The target is a YrhA family protein from Bacillales, and the binder is a small protein of 84 residues.

Target sequence: MFVQVIDITSVNAIEFNGIYLYGIDPDDNYLDIIENNEIWHEVEENKKYLFLGDGNISWYVWDSEIDEFQVLDKPSGEVMETFESCNTMLIEALQTAIN

Starting binder: EIVTVPVTLELQLNDLKKGATKTLKFFKSKDDIYTITITKYDDGTIVIKGTKTTEDKTETFTFENPKDENPTLKITFNLTILLN

This is the structural model for those sequences.
Amino acid sequence: MFVQVIDITSVNAIEFNGIYLYGIDPDDNYLDIIENNEIWHEVEENKKYLFLGDGNISWYVWDSEIDEFQVLDKPSGEVMETFESCNTMLIEALQTAIN
Amino acid sequence: EIVTVPVTLELQLNDLKKGATKTLKFFKSKDDIYTITITKYDDGTIVIKGTKTTEDKTETFTFENPKDENPTLKITFNLTILLN
Repeated sequence: MFVQVIDITSVNAIEFNGIYLYGIDPDDNYLDIIENNEIWHEVEENKKYLFLGDGNISWYVWDSEIDEFQVLDKPSGEVMETFESCNTMLIEALQTAIN
Repeated sequence: EIVTVPVTLELQLNDLKKGATKTLKFFKSKDDIYTITITKYDDGTIVIKGTKTTEDKTETFTFENPKDENPTLKITFNLTILLN
């Protein structure tokens, strides 16, 4: 049985095969959480969300109106899954993306 | 608010399709990107390369395809998130 461990330590933003998790002031604006939320918030219905990530078929958000973390379907915006914790949502999203 | 999320990702390497390449980019700070490339070759050999852009260093981990084993890659890190 082989187990290889790679420890990256601190990470600001992530890009996995078309899935992006936004960071704070990263090298490229396409990963910057402020710049991306300014873009998403051009649509009025999106202004209640803090967008945390952008995947191939999903958005990963915090719904500020009900204090809930959500996976939204692209392009419908339909809530596909909800989480009480940012940690749980992001871990599940990243684990799905790596597979 | 800034939140730190500890993450452990697991990839069962036998689940990779032959000929597949996965690329995972971890942005640590300005100009500091750690890239993991995972390639499964036609003979079942799996090569994992870790490249750090600031030092132009490459780490390579090679798994030959052991017949009855289920090799696992674990990736650990702390992700920083801005909330609010």

Every structure and every verdict on binding here is computed, not measured, and any of them could be mistaken.

## Design 1: V5→I, P6→A, K74→E

The first lead is the starting binder itself. Its V5, on strand 1, packs against the target's N87, while neighboring P6 only grazes N87 and I91. K74, on strand 6, lies over the target's V3 and V5 and pairs backbone to backbone with Q4 and I6. If V5→I, P6→A and K74→E were made together, would binding to the target suffer?

Yes, binding is predicted to suffer, so the starting binder stays in the lead. I5 reaches C86 as well as N87, and A6 gains a backbone hydrogen bond to N87. E74 keeps its backbone pairing but loses V3. Farther away, L11 and L24 come off I98, and the K22 side chain loses its hydrogen bond to the I98 backbone. Reversing the charge at 74 may contribute, but with three edits made at once the cause can't be assigned.

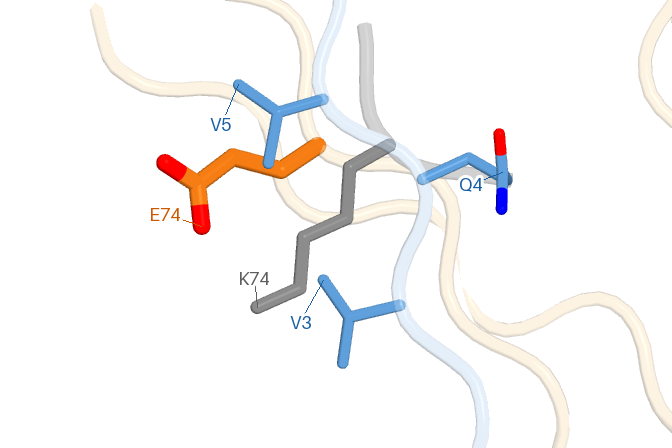
Close-up of K74→E near the target's V3, Q4 and V5, with the old side chain in gray, the new one in orange and the target's residues in blue. These views use one predicted model apiece and draw its polar contacts as dashes; the text counts only contacts that most of the models share.

## Design 2: K22→Y, E69→M, L79→G

K22, on strand 2, packs against the target's I98, and its side chain hydrogen-bonds to the backbone of I98 and N99. E69, in a loop, just brushes M1 and F2. L79, on strand 6, packs against V11 and I14. How does the combination of K22→Y, E69→M and L79→G change affinity for the target?

It probably lowers it, and the lead is unchanged. Y22 packs on F16 and I98 but keeps only the bond to I98's backbone. M69 settles on F2, and G79 holds nothing steadily. The whole pose shifts: V7 and T8 pick up N87 and L9 picks up L90, while V5 loses N87, E10 loses its backbone bond to Q95, and L24 loses I98. Glycine has no side chain to replace leucine's packing, which may be part of the cost, though the edits aren't separated here.

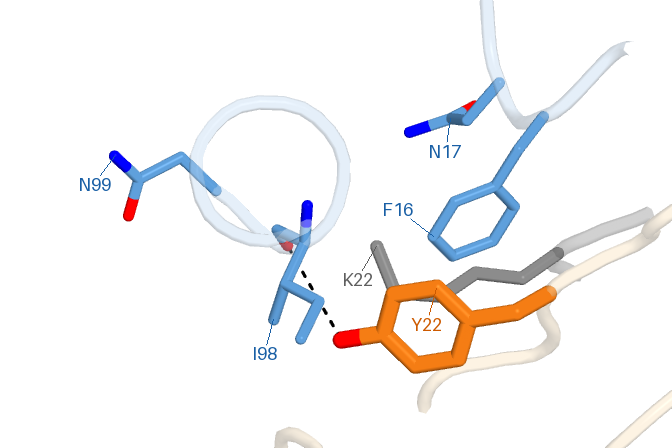
Close-up of K22→Y with the target's F16, N17, I98 and N99.

## Design 3: F61→Y

F61, on strand 5, packs against the target's Q4 and I6. Tyrosine keeps the aromatic ring and adds a hydroxyl. What happens to binding of the target when the binder carries F61→Y?

Binding probably stays level, and the lead is kept as it was. Y61 rests on the same two residues, Q4 and I6. The likely reason is that the ring does the work here and the added hydroxyl finds no new partner.

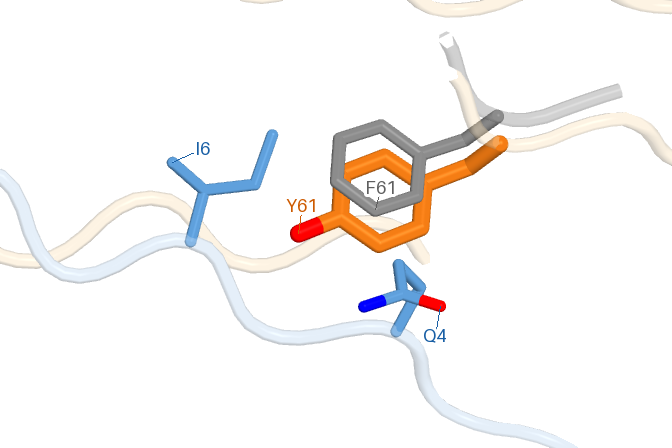
Close-up of F61→Y with the target's Q4 and I6.

## Design 4: L9→E, E69→N, L79→H

In the current lead, L9 on strand 1 packs against the target's F16, L94 and Q95. E69 sits at the margin, near M1 and F2, and L79 packs against V11 and I14. Where does the variant with L9→E, E69→N and L79→H land relative to the current lead?

Far below it, by prediction, so none of the three edits is kept. The model no longer settles on a trustworthy way for the two proteins to meet, so there are no new contacts to read. A plausible reason is that two greasy side chains have given way to a charged one and a polar one where the target offers largely nonpolar surface. Which edit matters most is left open.

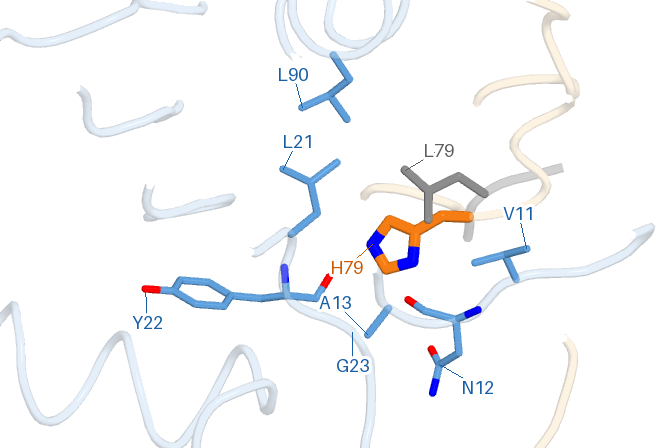
Close-up of L79→H, laid onto the earlier design's pose, with the target's V11, N12, A13, L21, Y22, G23 and L90.

## Design 5: N70→L

N70 sits in the loop before strand 6 and comes only marginally near the target's F2. Is N70→L deleterious to binding of the target?

Yes, it is predicted to be deleterious, and N70 remains in the lead. L70 makes no lasting contact with the target. Other residues lose ground too: K22's side chain gives up its hydrogen bond to the backbone of I98, L24 comes away from I98, and K74 from V3. Since position 70 hardly meets the target in either version, the contacts don't show why these distant changes follow.

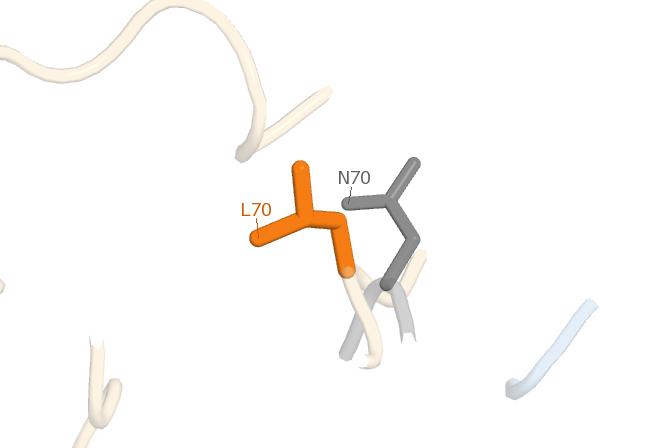
Close-up of N70→L, where no target residue is close enough to be drawn.

## Design 6: K22→A, K30→P, F61→H

K22 packs on the target's I98 and hydrogen-bonds through its side chain to the backbone of I98 and N99. K30, in a loop, packs on D27. F61 covers Q4 and I6. If K22→A, K30→P and F61→H were made together, would binding to the target suffer?

Yes, the prediction is that it would, and the lead doesn't move. A22 touches only F16, P30 still packs on D27, and H61 keeps Q4 but not I6. L24 also loses I98, K28's side chain its bond to the backbone of S10, and D31 its backbone bond to D27. Alanine is too short, and has no polar group, to replace lysine's hydrogen bonds. That probably hurts, but the other two edits may share the blame.

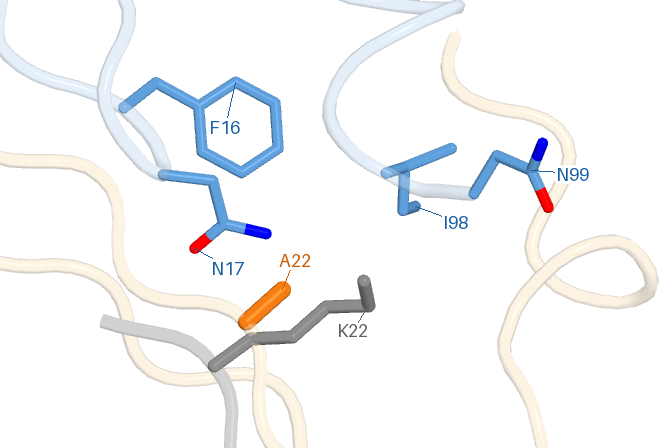
Close-up of K22→A with the target's F16, N17, I98 and N99.

## Design 7: L82→K

L82, near the end of strand 6, packs against the target's I24 and I33, both nonpolar. How does L82→K change affinity for the target?

It probably lowers it, so leucine stays. K82 still lies against I24 but no longer against I33. Elsewhere, K22's side chain loses its bond to the I98 backbone, L24 loses I98, and K28 loses its hydrogen bond to T9. The simplest inference is that a positive charge is a poor match for a pair of isoleucines.

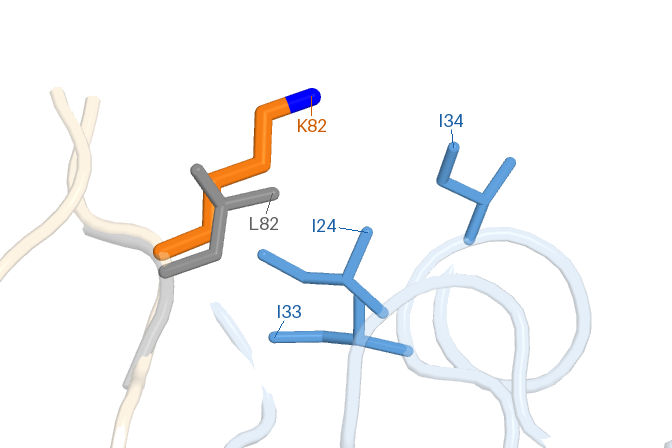
Close-up of L82→K with the target's I24, I33 and I34.

## Design 8: F77→Y

F77, in the middle of strand 6, packs against the target's V11 and I14. As at position 61, the edit keeps an aromatic ring and adds a hydroxyl. What happens to binding of the target when the binder carries F77→Y?

Binding probably improves, and Y77 is carried forward in a new lead. The tyrosine packs on V11, N12, I14, L21 and L90, and its side chain hydrogen-bonds to the backbone of Y22. The pose shifts as well: V7 and L9 now meet N87, and L9 also reaches L90, while V5 loses N87, L9 loses L94 and E10 loses its backbone bond to Q95. The likely gain is that the ring still packs while the hydroxyl, unlike the one at 61, finds a polar partner.

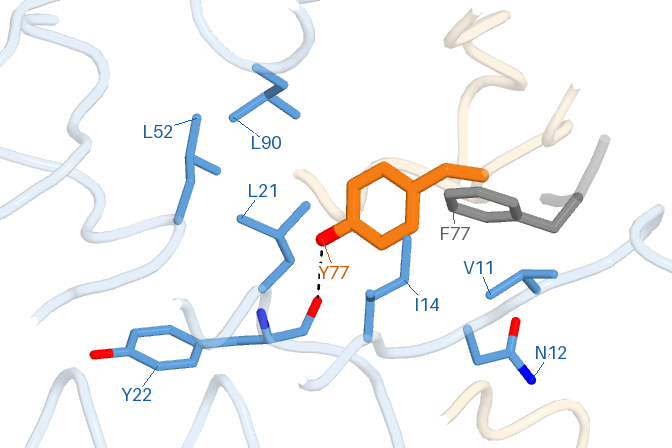
Close-up of F77→Y, with the old binder laid onto the new pose, and the target's V11, N12, I14, L21, Y22, L52 and L90.

## Design 9: L79→P

In the new lead's pose, L79 packs against the target's L52 and C86. Where does the L79→P variant land relative to the current lead?

Far below it, according to the prediction, and L79 is retained. P79 only skims V11, N12, Y22, G23 and I24. T8 gains a backbone bond to N87 and K25 a hydrogen bond to Y30, but L9 loses N87, and both K28's backbone and N78 lose hydrogen bonds to N12. Proline gives up leucine's longer greasy side chain and also tends to disrupt strands, a likely double cost in strand 6.

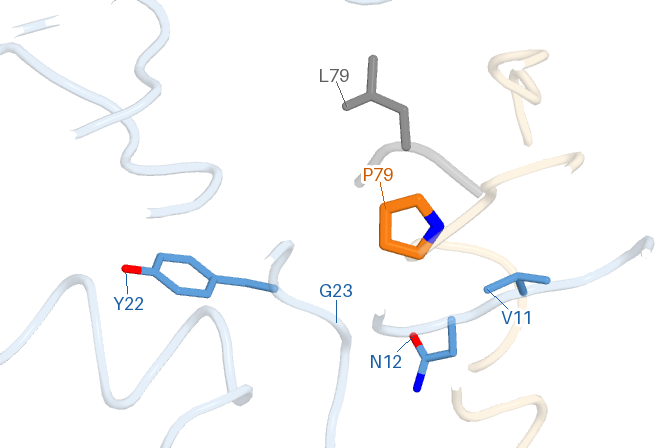
Close-up of L79→P, with the old binder laid onto the new pose, and the target's V11, N12, Y22 and G23.

## Design 10: Q12→D, L24→A, I81→L

Q12, on strand 1, makes a backbone hydrogen bond to the target's Q95. L24, on strand 2, packs on F16. I81, on strand 6, only lightly meets L50 and W62. Is the combination of Q12→D, L24→A and I81→L deleterious to binding of the target?

No; it is predicted to be advantageous, and all three edits join Y77 in a new lead. D12 keeps the backbone bond to Q95, and A24 still packs on F16. L81 now packs properly on L50 and W62. L11 gains Q95, while D15 loses its hydrogen bond to Q95 and L16 loses I98. The firmer nonpolar packing at 81 is the most visible gain near the edits, but the three were never tried apart, so none can claim the credit.

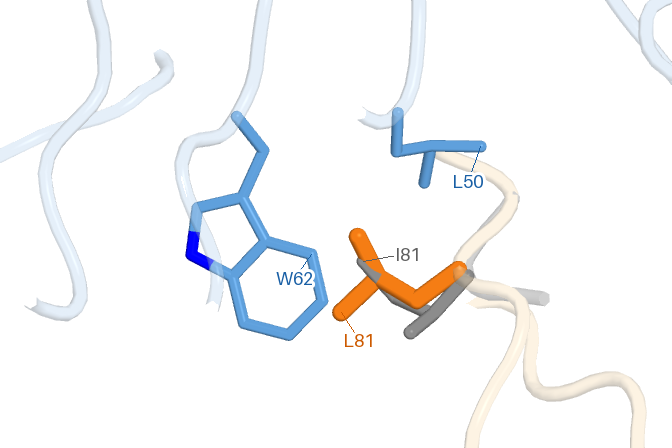
Close-up of I81→L with the target's L50 and W62.

## Design 11: T23→I

T23, on strand 2, comes only lightly near the target's E15, F16 and N17. If T23→I were made, would binding to the target suffer?

Yes, and heavily, by prediction, so threonine stays. The model reaches no dependable placement of the binder, which leaves no new contacts to compare. The edit trades a small polar side chain for a larger, greasy one, but the slight contacts of T23 don't explain so large a drop.

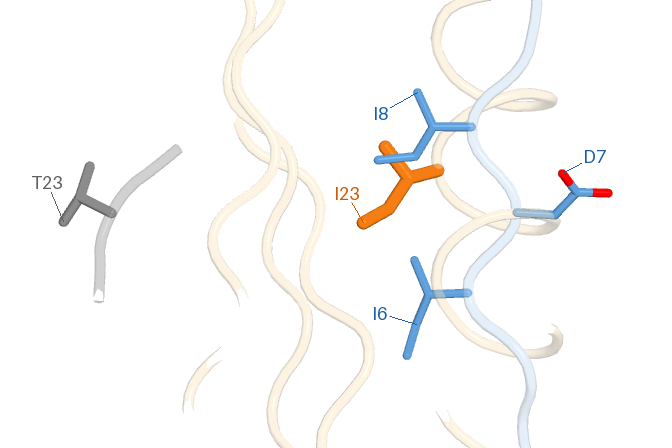
Close-up of T23→I, laid onto the earlier design's pose, with the target's I6, D7 and I8.

## Design 12: K22→R

In the current lead, K22 packs on the target's F16 and no longer shows its earlier hydrogen bonds. Arginine keeps the positive charge. How does K22→R change affinity for the target?

It probably leaves it unchanged, and K22 stays in the lead. R22 packs on F16 and N17, and its side chain hydrogen-bonds to the backbone of A97, I98 and N99. Keeping the charge and a long side chain likely makes the swap tolerable. Why the extra contacts bring no predicted gain isn't clear from the structure.

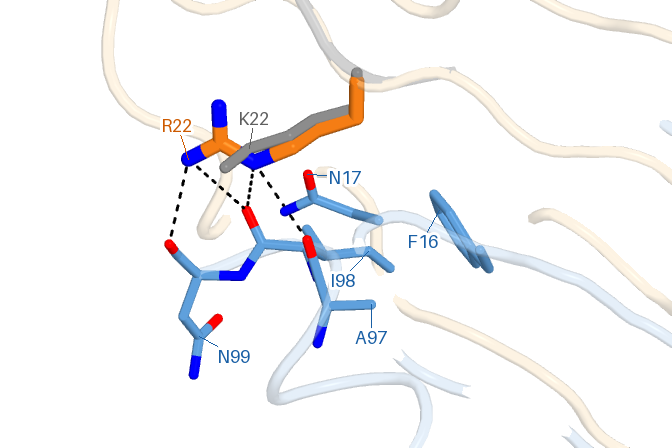
Close-up of K22→R with the target's F16, N17, A97, I98 and N99.

## Design 13: V7→L, E64→I, K74→R

V7, on strand 1, packs on the target's N87. E64, on strand 5, has no steady contact. K74 pairs backbone to backbone with I6 and I8 and packs on D7. What happens to binding of the target when the binder carries V7→L, E64→I and K74→R?

Binding probably stays level, and the lead is unaltered. L7 reaches C86 as well as N87, while I64 still contacts nothing steadily. R74 keeps the backbone pairing, adds V5 and forms a salt bridge with D7. T8 also gains a backbone bond to N87, and L16 packs on I98. Similar chemistry at 7 and 74 may explain the tolerance, though opposing effects among the three could be hidden.

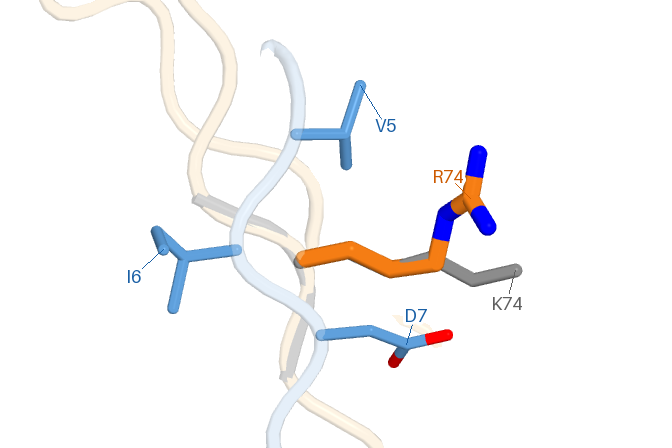
Close-up of K74→R with the target's V5, I6 and D7.

## Design 14: D15→A, K22→R, T76→N

D15, in a loop, only skirts the target's Q95, I98 and N99. K22 packs on F16. T76, on strand 6, packs on T9 and pairs through its backbone with I8, S10 and V11. Where does the variant with D15→A, K22→R and T76→N land relative to the current lead?

On par, the prediction says, so the lead stands. A15 remains peripheral, and R22 again packs on F16 and N17 and bonds to the backbone of A97, I98 and N99. N76 keeps its pairing and its contact with T9 while adding a hydrogen bond to D7. T8 gains a backbone bond to N87 and L11 gains F16, but L9 loses N87 and L11 loses Q95. The gains and losses may offset one another.

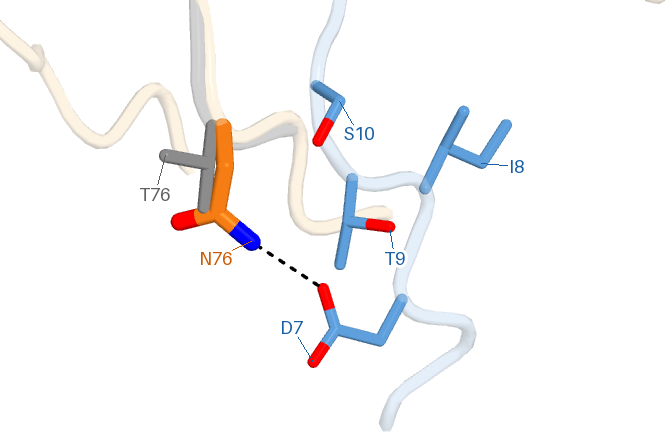
Close-up of T76→N with the target's D7, I8, T9 and S10.

## Design 15: K22→R, T23→I, L79→P

The lead's K22 packs on the target's F16, T23 lies loosely by E15, F16 and N17, and L79 packs on L52 and C86. Is the combination of K22→R, T23→I and L79→P deleterious to binding of the target?

Yes, strongly so by prediction, and nothing is carried forward. No reliable arrangement of the two proteins emerges, so the new side chains can't be assigned contacts. T23→I alone gives a similarly large predicted drop in this same lead, and L79→P does so in the previous one. R22 alone is tolerated, so it is the least likely culprit.

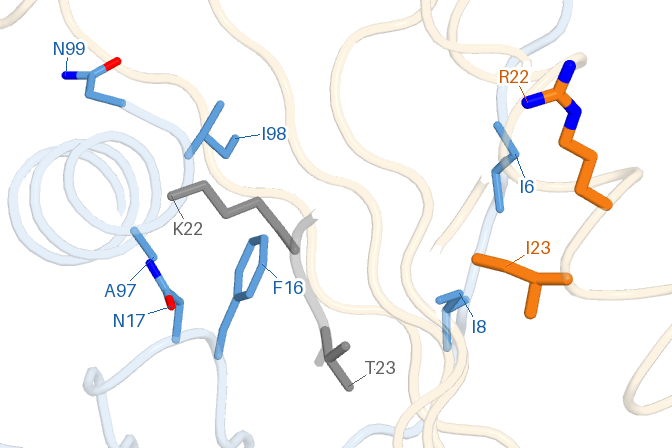
Close-up of K22→R and T23→I, laid onto the earlier design's pose, with the target's I6, I8, F16, N17, A97, I98 and N99.

## Design 16: T8→S, T72→L, N78→H

T8, on strand 1, lightly touches the target's N87 and I91. T72, at the start of strand 6, pairs through its backbone with I6. N78, farther along, pairs with V11 and hydrogen-bonds to N12. If T8→S, T72→L and N78→H were made together, would binding to the target suffer?

No, it is expected to hold steady, and the lead keeps its original residues. S8 sits much as T8 did. L72 pairs with both Q4 and I6 and packs on V5. H78 keeps its pairing with V11 and packs on S10, but loses N12. K22 gains N17, while K28's backbone loses N12 and I36 loses I8. Retained backbone pairing at 72 and 78 probably helps these swaps pass.

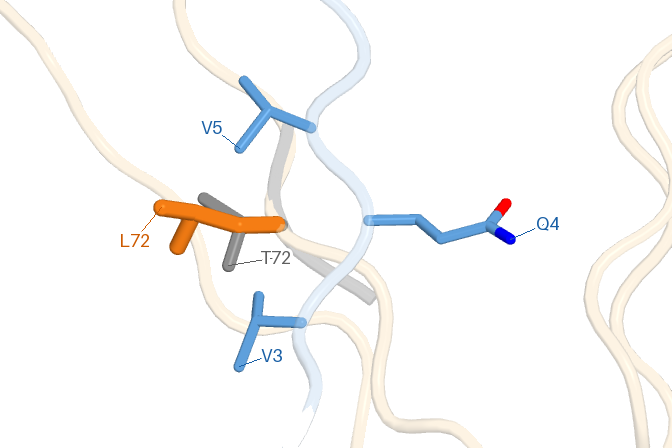
Close-up of T72→L with the target's V3, Q4 and V5.

## Design 17: T72→I

T72 pairs backbone to backbone with the target's I6, and its side chain has no steady contact of its own. How does T72→I change affinity for the target?

It probably leaves it unchanged, so threonine stays. I72 pairs with Q4 as well as I6, and L16 newly packs on I98. The likely reason is that this position works mainly through its backbone, which the edit leaves in place.

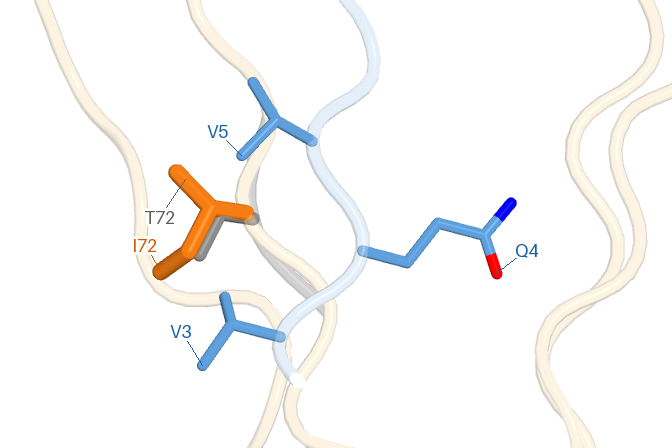
Close-up of T72→I with the target's V3, Q4 and V5.

## Design 18: K74→R

K74 pairs through its backbone with the target's I6 and I8, and its side chain packs on D7. Here the swap to arginine stands alone. What happens to binding of the target when the binder carries K74→R?

Binding probably stays level, and K74 is kept. R74 holds the same pairing, adds V5 and forms a salt bridge with D7. Both residues carry a positive charge beside an acidic one, which likely makes them interchangeable here.

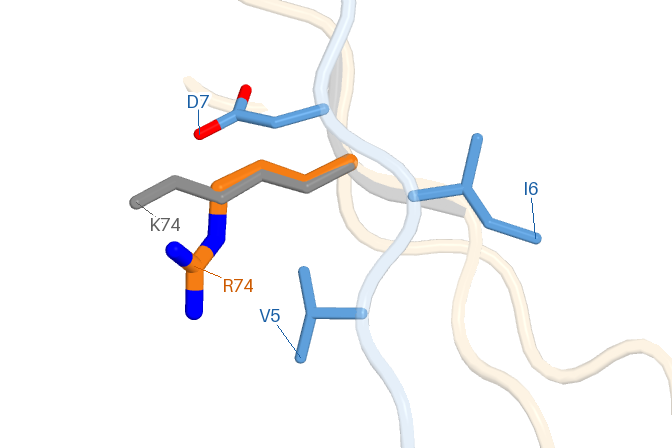
Close-up of K74→R with the target's V5, I6 and D7.

## Design 19: L79→P

This edit returns by itself, now in the lead that carries D12, A24, Y77 and L81. L79 packs on the target's L52 and C86. Where does the L79→P variant land relative to the current lead?

Far below it, again by prediction, and leucine stays. P79 merely brushes V11, N12, Y22, G23 and I24. T8 gains a backbone bond to N87, but L9 loses N87, and K28's backbone and N78 lose their bonds to N12. The same inference holds as before: proline suits neither the packing nor the strand.

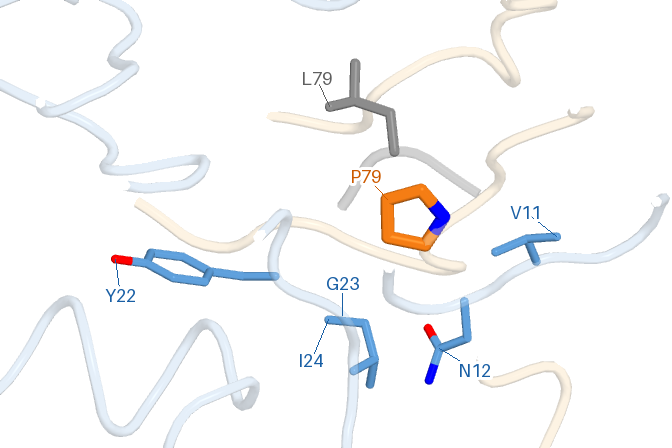
Close-up of L79→P, with the old binder laid onto the new pose, and the target's V11, N12, Y22, G23 and I24.

## The best design and what the target wants

The best design overall is the lead set by Design 10, which carries Q12→D, L24→A, F77→Y and I81→L. It is predicted to bind far better than the starting binder.

Final binder: EIVTVPVTLELDLNDLKKGATKTAKFFKSKDDIYTITITKYDDGTIVIKGTKTTEDKTETFTFENPKDENPTLKITYNLTLLLN

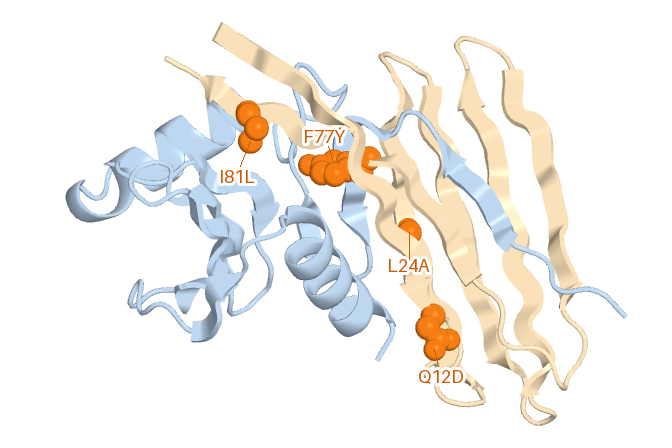
The whole final complex, with the target in pale blue, the binder in pale orange and the side chains that differ from the start as orange spheres.

What does this target want from a binder? The predictions favor strand 6 as the core of the interface. Its backbone pairs with the target from I6 to V11, through binder positions 72, 74, 76 and 78. Side chains at 72 can vary, since isoleucine alone is tolerated and leucine passes in a combination.

Between and beyond those positions, strand 6 needs nonpolar side chains. Leucine at 79 meets L52 and C86, and proline there is predicted to be very costly. Glycine and histidine also appear only in losing combinations. Leucine at 82 is favored over lysine. Leucine at 81 packs on L50 and W62, though its benefit was never isolated. Position 77 favors tyrosine, whose ring packs while its hydroxyl finds the backbone of Y22.

Strand 1 lays V7, L9 and L11 along the target's helix around N87 to I98. Nonpolar residues seem right there, and a charge at 9 appears only in a combination that fails badly.

At 22 and 74, a positive charge is a safe choice, with lysine and arginine predicted to be equivalent. Tyrosine or alanine at 22, and glutamate at 74, occur only in losing combinations, so the case against them is weaker. Finally, T23 and N70 are best left alone: isoleucine at 23 and leucine at 70 are both predicted to hurt, even though neither original residue touches the target much.